# Working through a minibinder interface on GreB

The surface this binder covers runs from a proline-rich loop and a helical face to a patch of small, mostly nonpolar side chains bordered by charged residues. It belongs to transcription elongation factor GreB from Sandaracinus amylolyticus, and the binder is a 94-residue miniprotein. Every structure and binding outcome here is computed, not measured.

Target sequence: MSKAFLPEDTAVDAGPVLPPRPATPLPITPEGHRRLVEERAALTPGDEATKTRALVLDRILASVDVVPPALLDGGAGFGCAIDVRDERGARRTYVLVGPDEVDPAAGRITAESPIGRRLLRAKAGDVIENERGGKSEELEVIAVRVGA

Starting binder: GKLFYLKVVNPNKNSKNYPYRDKGLFSRLLTVDSLEELKKEVEEVLEAFKKVKKFSIIIYDEDFDGFVEINVDFEDKKPKVEDFDWSKLEKLFQ

Modelled complex:
Amino acid sequence: MSKAFLPEDTAVDAGPVLPPRPATPLPITPEGHRRLVEERAALTPGDEATKTRALVLDRILASVDVVPPALLDGGAGFGCAIDVRDERGARRTYVLVGPDEVDPAAGRITAESPIGRRLLRAKAGDVIENERGGKSEELEVIAVRVGA
Amino acid sequence: GKLFYLKVVNPNKNSKNYPYRDKGLFSRLLTVDSLEELKKEVEEVLEAFKKVKKFSIIIYDEDFDGFVEINVDFEDKKPKVEDFDWSKLEKLFQ
């Protein structure tokens, strides 16, 4: 009677109990998807940290939709790179990405973040307000690039 | 609610990529209404990653301008969320 399921040697230790993923697939840029696929393929057998990373990547890759970069109403949309300049003249580049490829150090942010919401639909020449470290600043949009 | 980016990273503190360029083990965007809710999310991460035993939790605030680093080592002592330094994040809820 117990032979109705897979052999016990295919049973796998669960590993960490990760937070649940949403039922609806999350968007990811083609470049972000490629980076995760390449990372997963490059993982080697190893310690608990490596096994955990592989599990995390497998869950992400099973539950994302690859969405090509596109303008939104003629301005910045998903996957767009937005070059800005602050009041001191310092330049930064933001890219609007899916939640599984966020990397603040690289400027990759979601449209659900406060800065991301203000950049959505922005066009070159626009001035947007952003709050950083408890202070308001103005950012001038210099360029919006698709496919960056 | 307020948006935070939470990342679990390898404890290799000597890496030149730490913490900004480390690939990380796990990341999650969190929307929380209070520091108490943020602490509860961190407790869940501690439980989820206890088999990894040694890691860092990096939390970027909602404007992605800065971060708080929490170093965890279950072999040194059992981590307690109340013992971490929350002062940089506390002001964001005022």

Each round modifies the best design so far. Substituted residues always belong to the binder, and the partners they touch belong to the target.

## Round 1: Tyr20 to Asn, Leu25 to Tyr, Ala48 to Val, Asp63 to Glu

Tyr20 rests on target Ala105, and Ala48 grazes Pro16 and Val17. Leu25, in the second strand, contacts target Ala49 while its backbone hydrogen-bonds to Arg53. Loop residue Asp63 lies against target Arg132 and bonds to the Gly133 backbone.

These substitutions are expected to weaken binding greatly. No reliable pose emerges, so contacts cannot explain the loss, and the starting design stays.

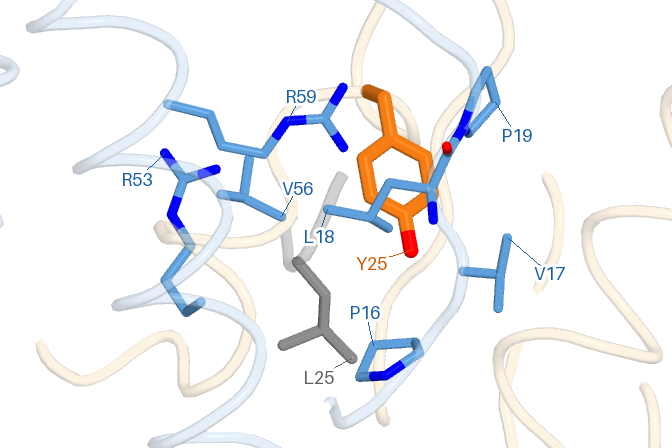
Leu25 to Tyr overlaid on the earlier pose, with the old side chain gray, the new one orange, and target residues including Leu18, Arg53 and Val56 blue. Here and below, any dashes link polar atoms that lie close in one sampled model; some don't hold up in repeat predictions, and the text doesn't count them.

## Round 2: Val8 to Ile, Arg21 to Tyr, Lys23 to Tyr, Leu25 to Tyr

Val8 and Arg21 have no lasting target contact. Loop residue Lys23 leans on target Glu39, and Leu25 meets Ala49 and Arg53.

Predicted affinity falls sharply relative to the starting design, and the set is dropped. The binder cannot be placed with confidence. Tyr25 is shared with round 1, making it a suspect, though neither round isolates it.

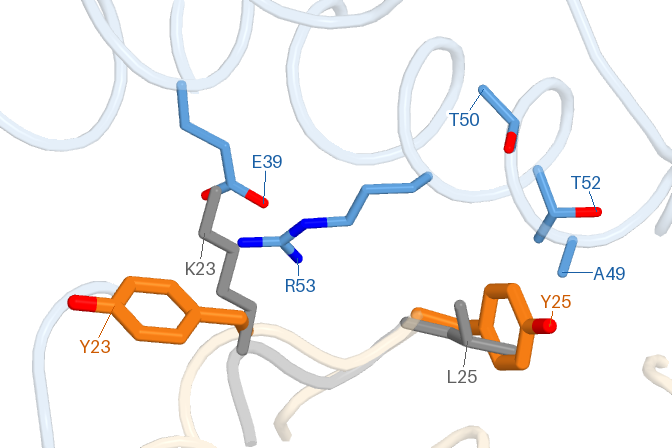
Leu25 to Tyr and Lys23 to Tyr overlaid on the earlier pose, with target Glu39, Ala49 and Arg53.

## Round 3: Leu3 to His

Leu3, in the first strand, sits against target Ser113.

Given this substitution, the model expects diminished binding, so leucine stays. His3 touches target Pro114 instead. Binder Val52 gains target Thr52, but Phe64 loses target Ile109 and Asp65 stops resting on Arg132. A more polar ring may support the neighboring binder loop less well.

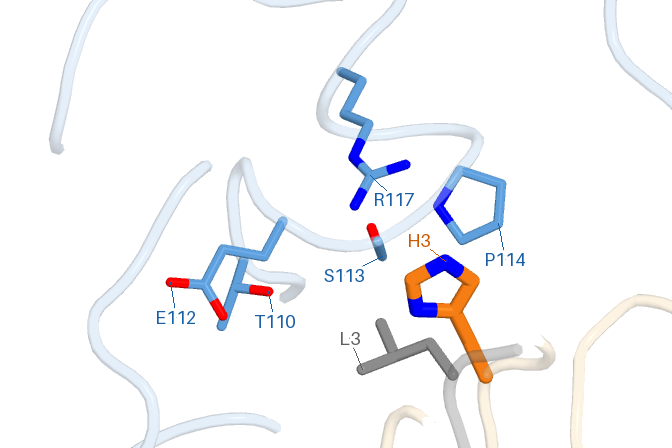
Leu3 to His, with target Thr110, Ser113 and Pro114.

## Round 4: Tyr5 to Arg, Ala48 to Pro, Phe49 to Leu, Asp63 to Asn

Tyr5, in the first strand, covers target Val102 and Pro104 and hydrogen-bonds to the Val102 backbone. In the binder's first helix, Ala48 brushes target Pro16 and Val17, and Phe49 contacts Leu18 and Thr52. Asp63 meets target Arg132 and Gly133.

The computed outcome is a strongly destabilized complex, and nothing is kept. There is no dependable pose to inspect, but proline could disturb the helix, and arginine may suit the nonpolar patch poorly.

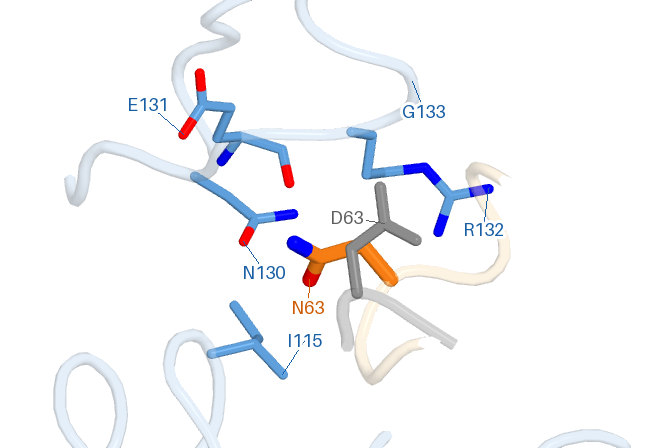
Asp63 to Asn overlaid on the earlier pose, with target Asn130, Glu131 and Arg132.

## Round 5: Leu25 to Tyr, Phe26 to Met, Asp63 to Tyr, Asp65 to Tyr

Leu25 meets target Ala49 and Arg53, while its neighbor Phe26 covers Leu18, Pro19 and Val56. Both aspartates touch target Arg132, with Asp65 forming a salt bridge.

Against the best design so far, this is predicted to be a much poorer binder, and it is discarded. Its placement is unresolved. Losing the Phe26 ring or the salt bridge could contribute, as could Tyr25.

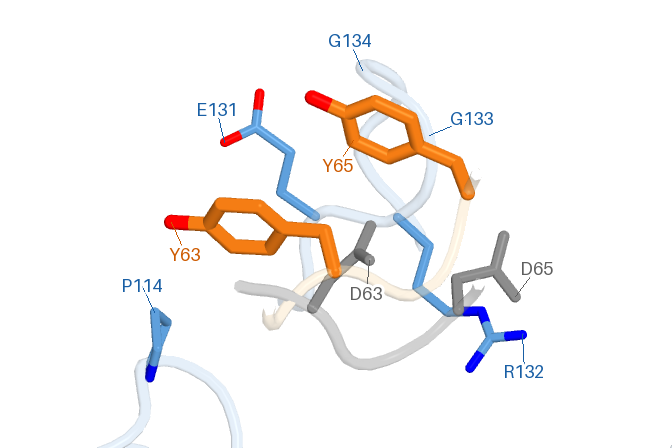
Asp65 to Tyr and Asp63 to Tyr overlaid on the earlier pose, with target Pro114, Arg132 and Gly133.

## Round 6: Asp63 to Asn

Asp63 lies against target Arg132 and hydrogen-bonds to the backbone of Gly133.

This substitution is expected to improve binding, and it is carried forward. Asn63 only skims target Pro114 and Glu131, so the contacts do not explain the gain. One possibility is that a neutral amide sits more comfortably than a carboxylate near acidic Glu131. The same substitution appears in round 4, which shows how a group can hide a useful member.

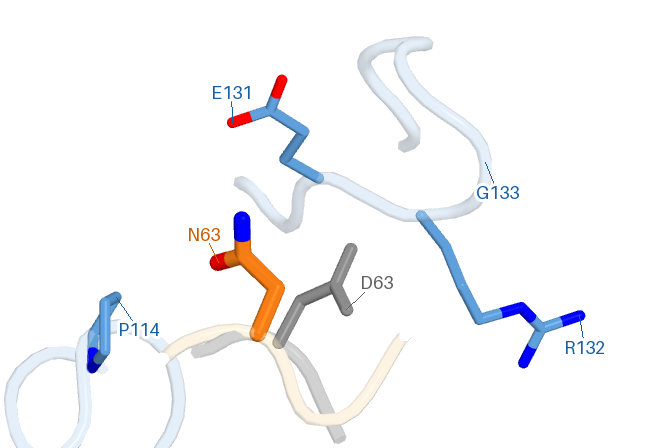
Asp63 to Asn, with target Pro114, Glu131, Arg132 and Gly133.

## Round 7: Tyr5 to Arg, Asn10 to Phe, Lys23 to Gln, Leu25 to Phe

Tyr5 covers target Val102 and Pro104, and Leu25 meets Ala49 and Arg53. In the binder's loops, Asn10 grazes target Ala49, and Lys23 now only brushes Glu39 and Arg53.

Modelled affinity drops steeply, so the round 6 design stands. No trustworthy pose is found. Arg5 and an aromatic residue at position 25 both recur from earlier unfavorable sets, but their effects cannot be separated.

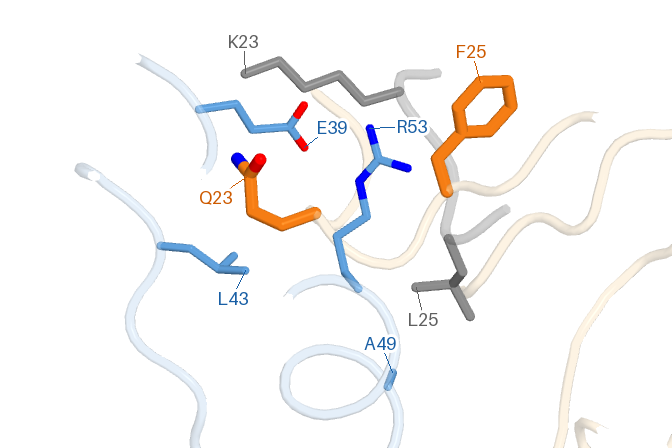
Leu25 to Phe and Lys23 to Gln overlaid on the earlier pose, with target Glu39, Ala49 and Arg53.

## Round 8: Leu3 to Arg, Leu29 to Glu, Lys51 to Arg, Asp65 to Asn

Leu3 touches target Ser113, and Leu29, in the second strand, rests on Pro99 and Thr110. Lys51 skims target Asp13, Gly15 and Glu48, while Asp65 now bonds to the Gly133 backbone.

With these substitutions, the model expects greatly diminished binding, and none is retained. The binding geometry is uncertain. Replacing interface leucines with charged groups plausibly hurts, since charges are costly to remove from water.

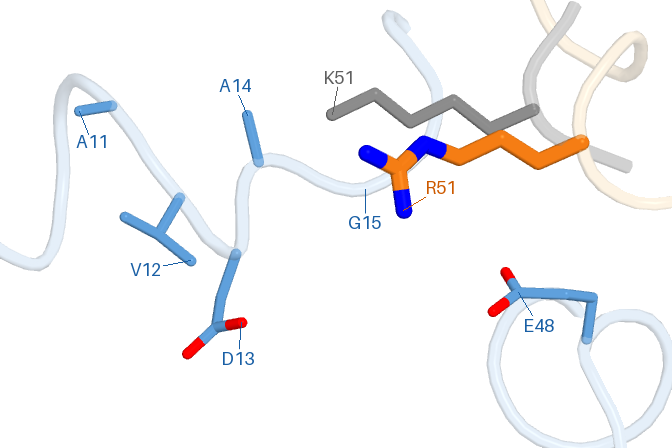
Lys51 to Arg, with target Asp13, Gly15 and Glu48.

## Round 9: Leu3 to Trp, Gly24 to Leu, Asp65 to Glu, Asp76 to Val

Leu3 contacts target Ser113. Among the loop residues, Gly24 just reaches target Arg53, Asp65 bonds to the Gly133 backbone, and Asp76 has no persistent partner.

The predicted outcome is a more stable complex, and this becomes the best design so far.

Trp3 spreads across target Thr110, Ser113 and Pro114. Leu24 lies against target Arg53 and hydrogen-bonds to it through its own backbone. Glu65 forms salt bridges with target Arg92 and Arg132, while Val76 stays out of steady contact. Elsewhere, binder Phe26 regains target Leu18, Leu29 adds target Glu112, and Asn63 bonds to target Asn130, although Tyr5 loses its hydrogen bond.

The broad indole, the added leucine surface and glutamate's longer reach could all help, but none can be credited individually.

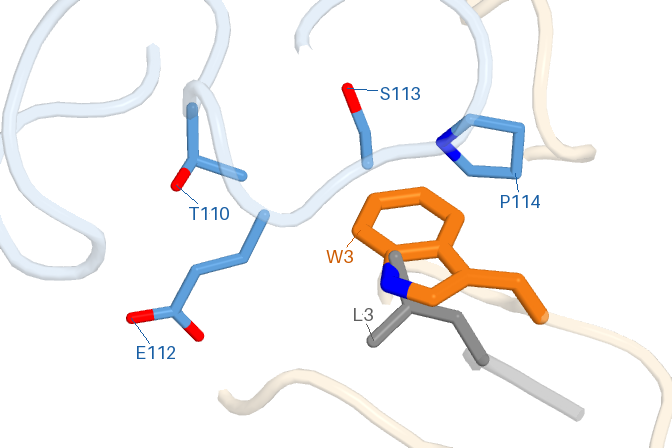
Leu3 to Trp, with target Thr110, Glu112, Ser113 and Pro114.

## Round 10: Phe26 to Val, Leu29 to His, Lys51 to His, Val52 to Thr

Phe26 covers target Leu18, Pro19 and Val56, and Leu29 contacts Pro99, Thr110 and Glu112. From the binder's helix, Lys51 and Val52 touch target Glu48, with Val52 also reaching Ala49.

The variant is predicted to be a far poorer binder than the round 9 design, which stays. No convincing pose results. Shrinking one hydrophobic side chain and making others more polar may remove too much packing.

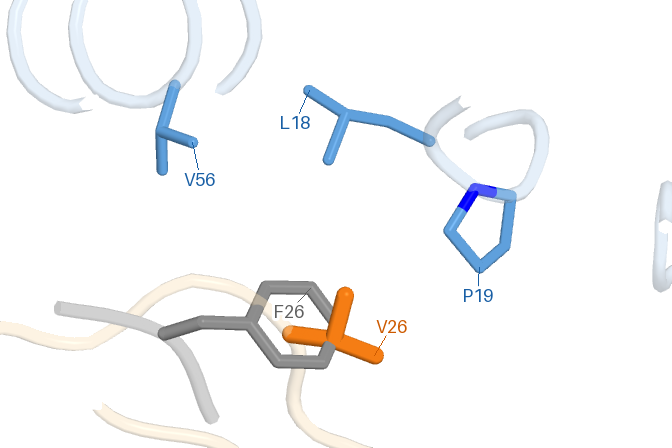
Phe26 to Val, with target Leu18, Pro19 and Val56.

## Round 11: Leu25 to Gln, Leu29 to Tyr, Lys51 to Tyr, Val52 to Asn

Leu25, Lys51 and Val52 together engage the target helix at Glu48, Ala49 and Arg53. Leu29 sits on target Pro99, Thr110 and Glu112.

These substitutions are expected to weaken binding severely and are not kept. The binder shifts: Gln25 only grazes target Val56, Asn52 brushes Pro16 and Val17, and Tyr51 has no stable partner. Tyr29 keeps leucine's contacts and adds a hydrogen bond to target Thr110. Despite some new contacts, binder Tyr5, Leu24 and Phe26 lose their packing against target Pro104, Arg53 and Leu18, respectively. Polar amides may hold the surface around target Ala49 less well than leucine and valine.

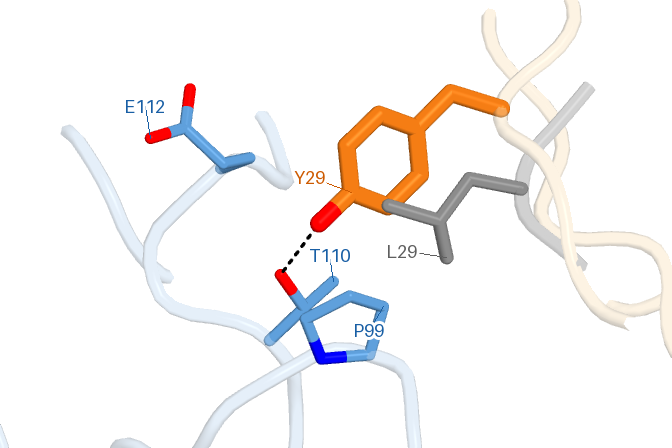
Leu29 to Tyr, with target Pro99, Thr110 and Glu112.

## Round 12: Tyr5 to Phe

Tyr5 lies over target Val102 and Pro104, and the substitution removes only its hydroxyl.

Predicted affinity is roughly maintained, and tyrosine stays. Phe5 touches the same residues, suggesting that the ring does the work in this design.

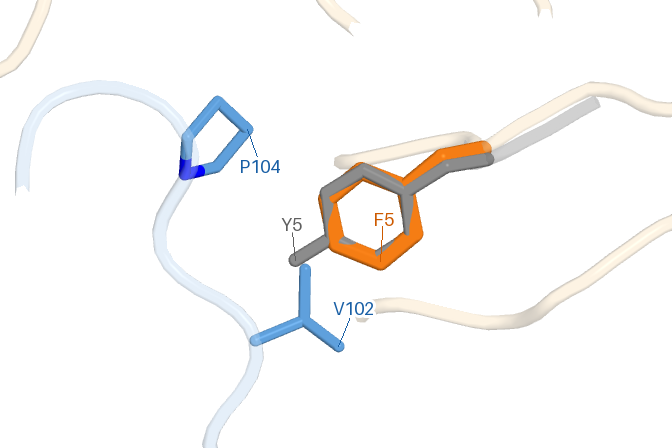
Tyr5 to Phe, with target Val102 and Pro104.

## Round 13: Phe64 to Glu

Phe64 reaches from a loop into a patch formed by target Val102, Pro104, Ile109, Ser113 and Ile115.

Given glutamate here, the model expects reduced binding, so phenylalanine remains. Glu64 keeps only target Pro104, and binder Glu65 loses its salt bridge to target Arg92. Gains elsewhere, including the restored hydrogen bond from binder Tyr5, do not compensate. A carboxylate is probably a poor match for this largely hydrophobic patch.

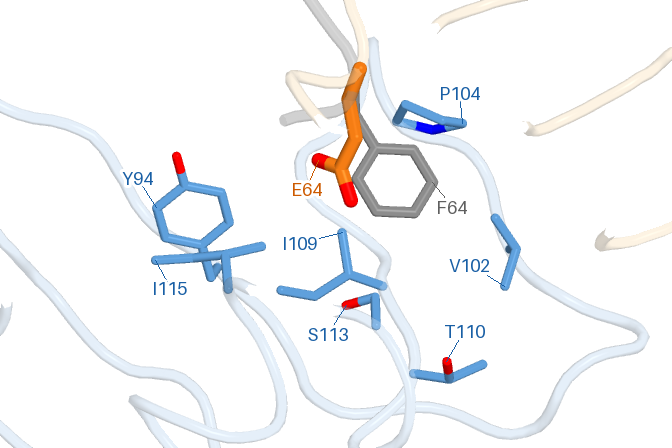
Phe64 to Glu, with target Val102, Pro104, Ile109 and Ile115.

## Round 14: Asn10 to Leu

Loop residue Asn10 now rests against target Ala49.

The computed outcome is an essentially unchanged complex, and the substitution is not adopted. Leu10 makes the same contact, which apparently accepts either a polar or a nonpolar group of this size.

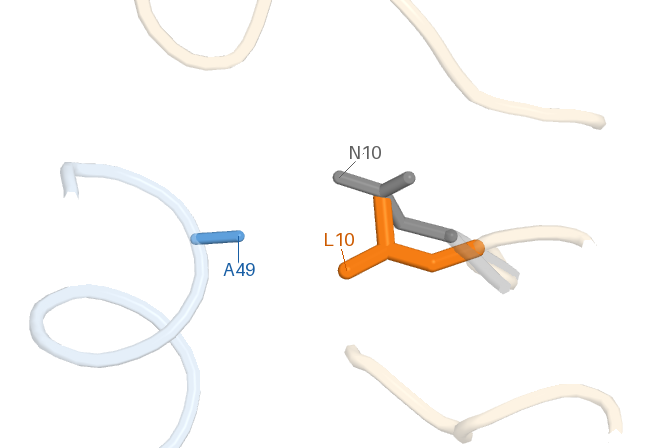
Asn10 to Leu, with target Ala49.

## Round 15: Leu25 to Tyr, Glu62 to Tyr, Asn63 to Asp, Glu65 to Asp

Leu25 meets target Ala49 and Arg53, and Glu62 leans on Pro114. Asn63 hydrogen-bonds to target Asn130 and the Glu131 backbone, while Glu65 pairs with Arg92 and Arg132.

Against the best design so far, this is predicted to be a much weaker binder, and it is set aside. No clear pose is available. Undoing the favorable round 6 substitution, shortening the acid at 65 and introducing Tyr25 are all possible causes.

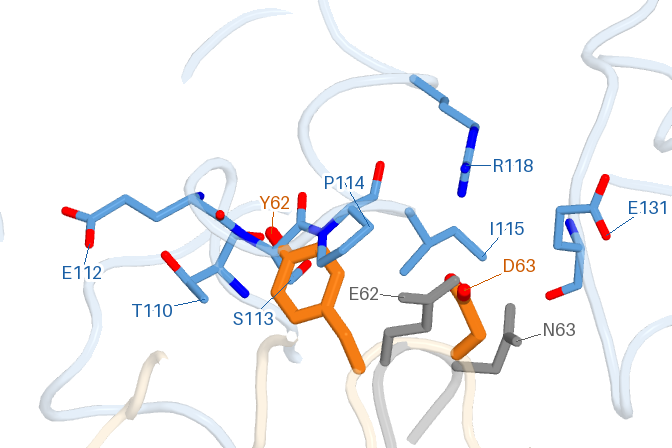
Glu62 to Tyr and Asn63 to Asp overlaid on the earlier pose, with target Pro114, Arg118 and Glu131.

## Round 16: Leu29 to Asn, Lys51 to Asn, Tyr60 to Trp, Glu62 to Lys

Leu29 contacts target Pro99, Thr110 and Glu112, and Lys51 touches Glu48. Tyr60, in the third strand, rests on target Pro104, and Glu62 on Pro114.

The set is expected to weaken binding drastically and is dropped. The model settles on no firm placement, so lost packing at 29 and charge reversal at 62 are only guesses at the cause.

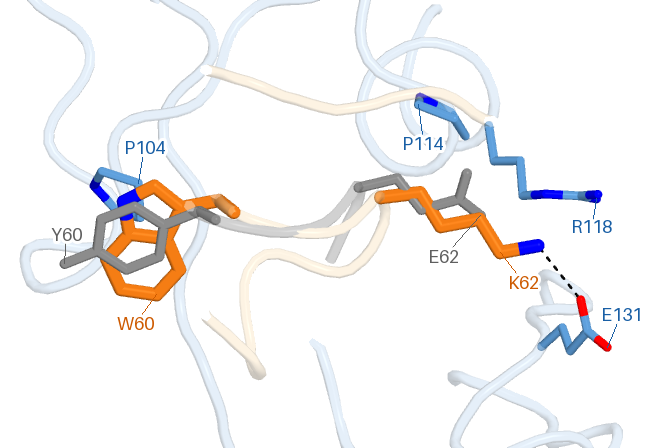
Glu62 to Lys and Tyr60 to Trp, with target Pro104, Pro114 and Arg118.

## Round 17: Tyr5 to Phe, Asp22 to Thr, Leu25 to Tyr, Tyr60 to Phe

Tyr5 and Tyr60 share target Pro104, with Tyr5 also covering Val102. Leu25 meets target Ala49 and Arg53, and Asp22 has no regular partner.

Computed affinity decreases sharply, leaving the round 9 design in place. Tyr25 keeps target Ala49 but loses the backbone hydrogen bond to Arg53. Phe5 retains only target Val102, and Phe60 has no steady contact. Binder Leu29 and Phe64 also lose target Glu112 and Ile115, respectively. Since Phe5 alone is tolerated, the cause probably involves the other substitutions, perhaps a bulky Tyr25 displacing its strand.

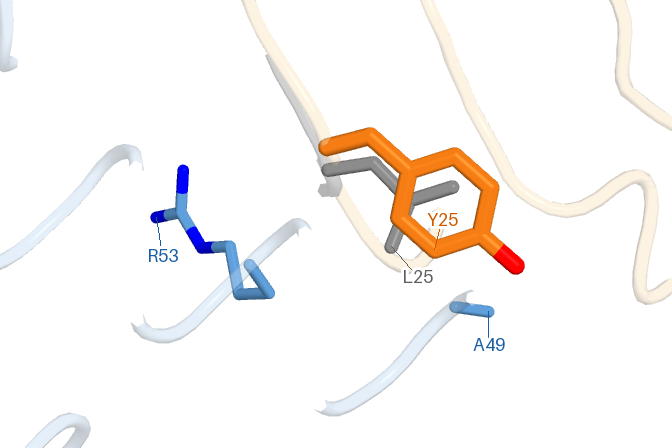
Leu25 to Tyr, with target Ala49 and Arg53.

## Round 18: Pro11 to Ile

Pro11 sits in a loop without consistent target contact.

Given this substitution, the model expects largely unaltered binding, and proline stays. Ile11 finds no partner either, which likely explains the indifference.

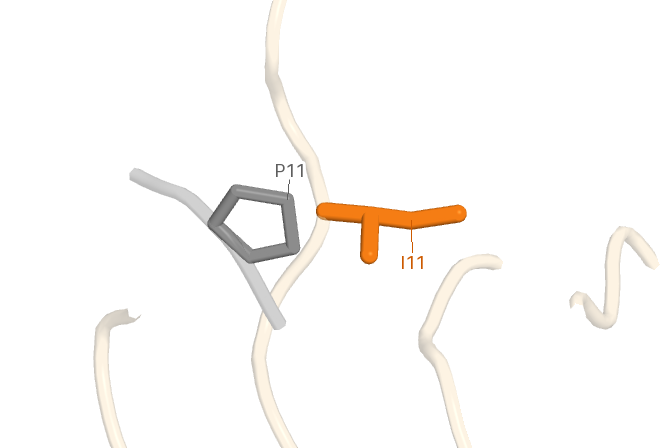
Pro11 to Ile, with no target residue close enough to draw.

## What the predictions favor on GreB

The best design overall comes from round 9. It carries Asp63 to Asn along with Leu3 to Trp, Gly24 to Leu, Asp65 to Glu and Asp76 to Val. It is predicted to bind far better than the start, with a confidently modelled interface.

Final binder: GKWFYLKVVNPNKNSKNYPYRDKLLFSRLLTVDSLEELKKEVEEVLEAFKKVKKFSIIIYDENFEGFVEINVDFEVKKPKVEDFDWSKLEKLFQ

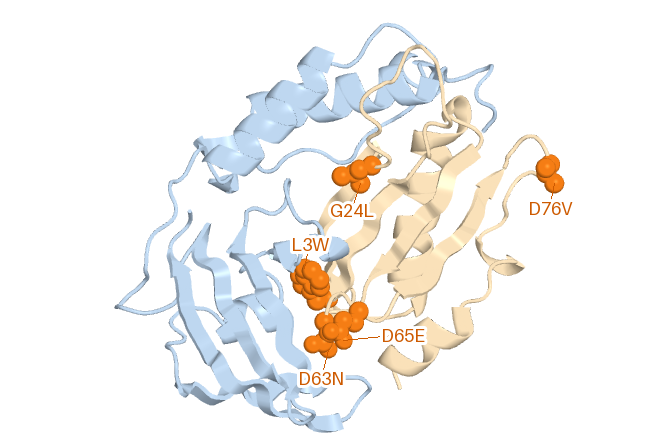
The final complex, with the target pale blue, the binder pale orange, and side chains that differ from the start as orange spheres.

Around target Val102, Pro104 and Pro114, the predictions favor broad hydrophobic side chains. Binder Phe64 has direct support, position 5 accepts Tyr or Phe, and position 3 fares better with Leu than His, with Trp part of an improved combination. Binder Leu29 and Tyr60 complete that surface.

Against the target's proline-rich loop and helix, the favored design uses Leu24, Leu25, Phe26, Phe49 and Val52, with backbone hydrogen bonds to target Arg53. Every set that replaces Leu25 or Leu29 is predicted to bind far worse, although neither is changed alone.

At the polar edge, the predictions favor neutral Asn63 beside target Asn130 and Glu131 and, less certainly, Glu65 reaching target Arg92 and Arg132. Binder positions 10 and 11 gain nothing from the hydrophobic replacements tried. What the predictions suggest avoiding is a negative charge at binder position 63 or 64, an aromatic ring at 25, and trading several hydrophobic contacts for polar ones at once.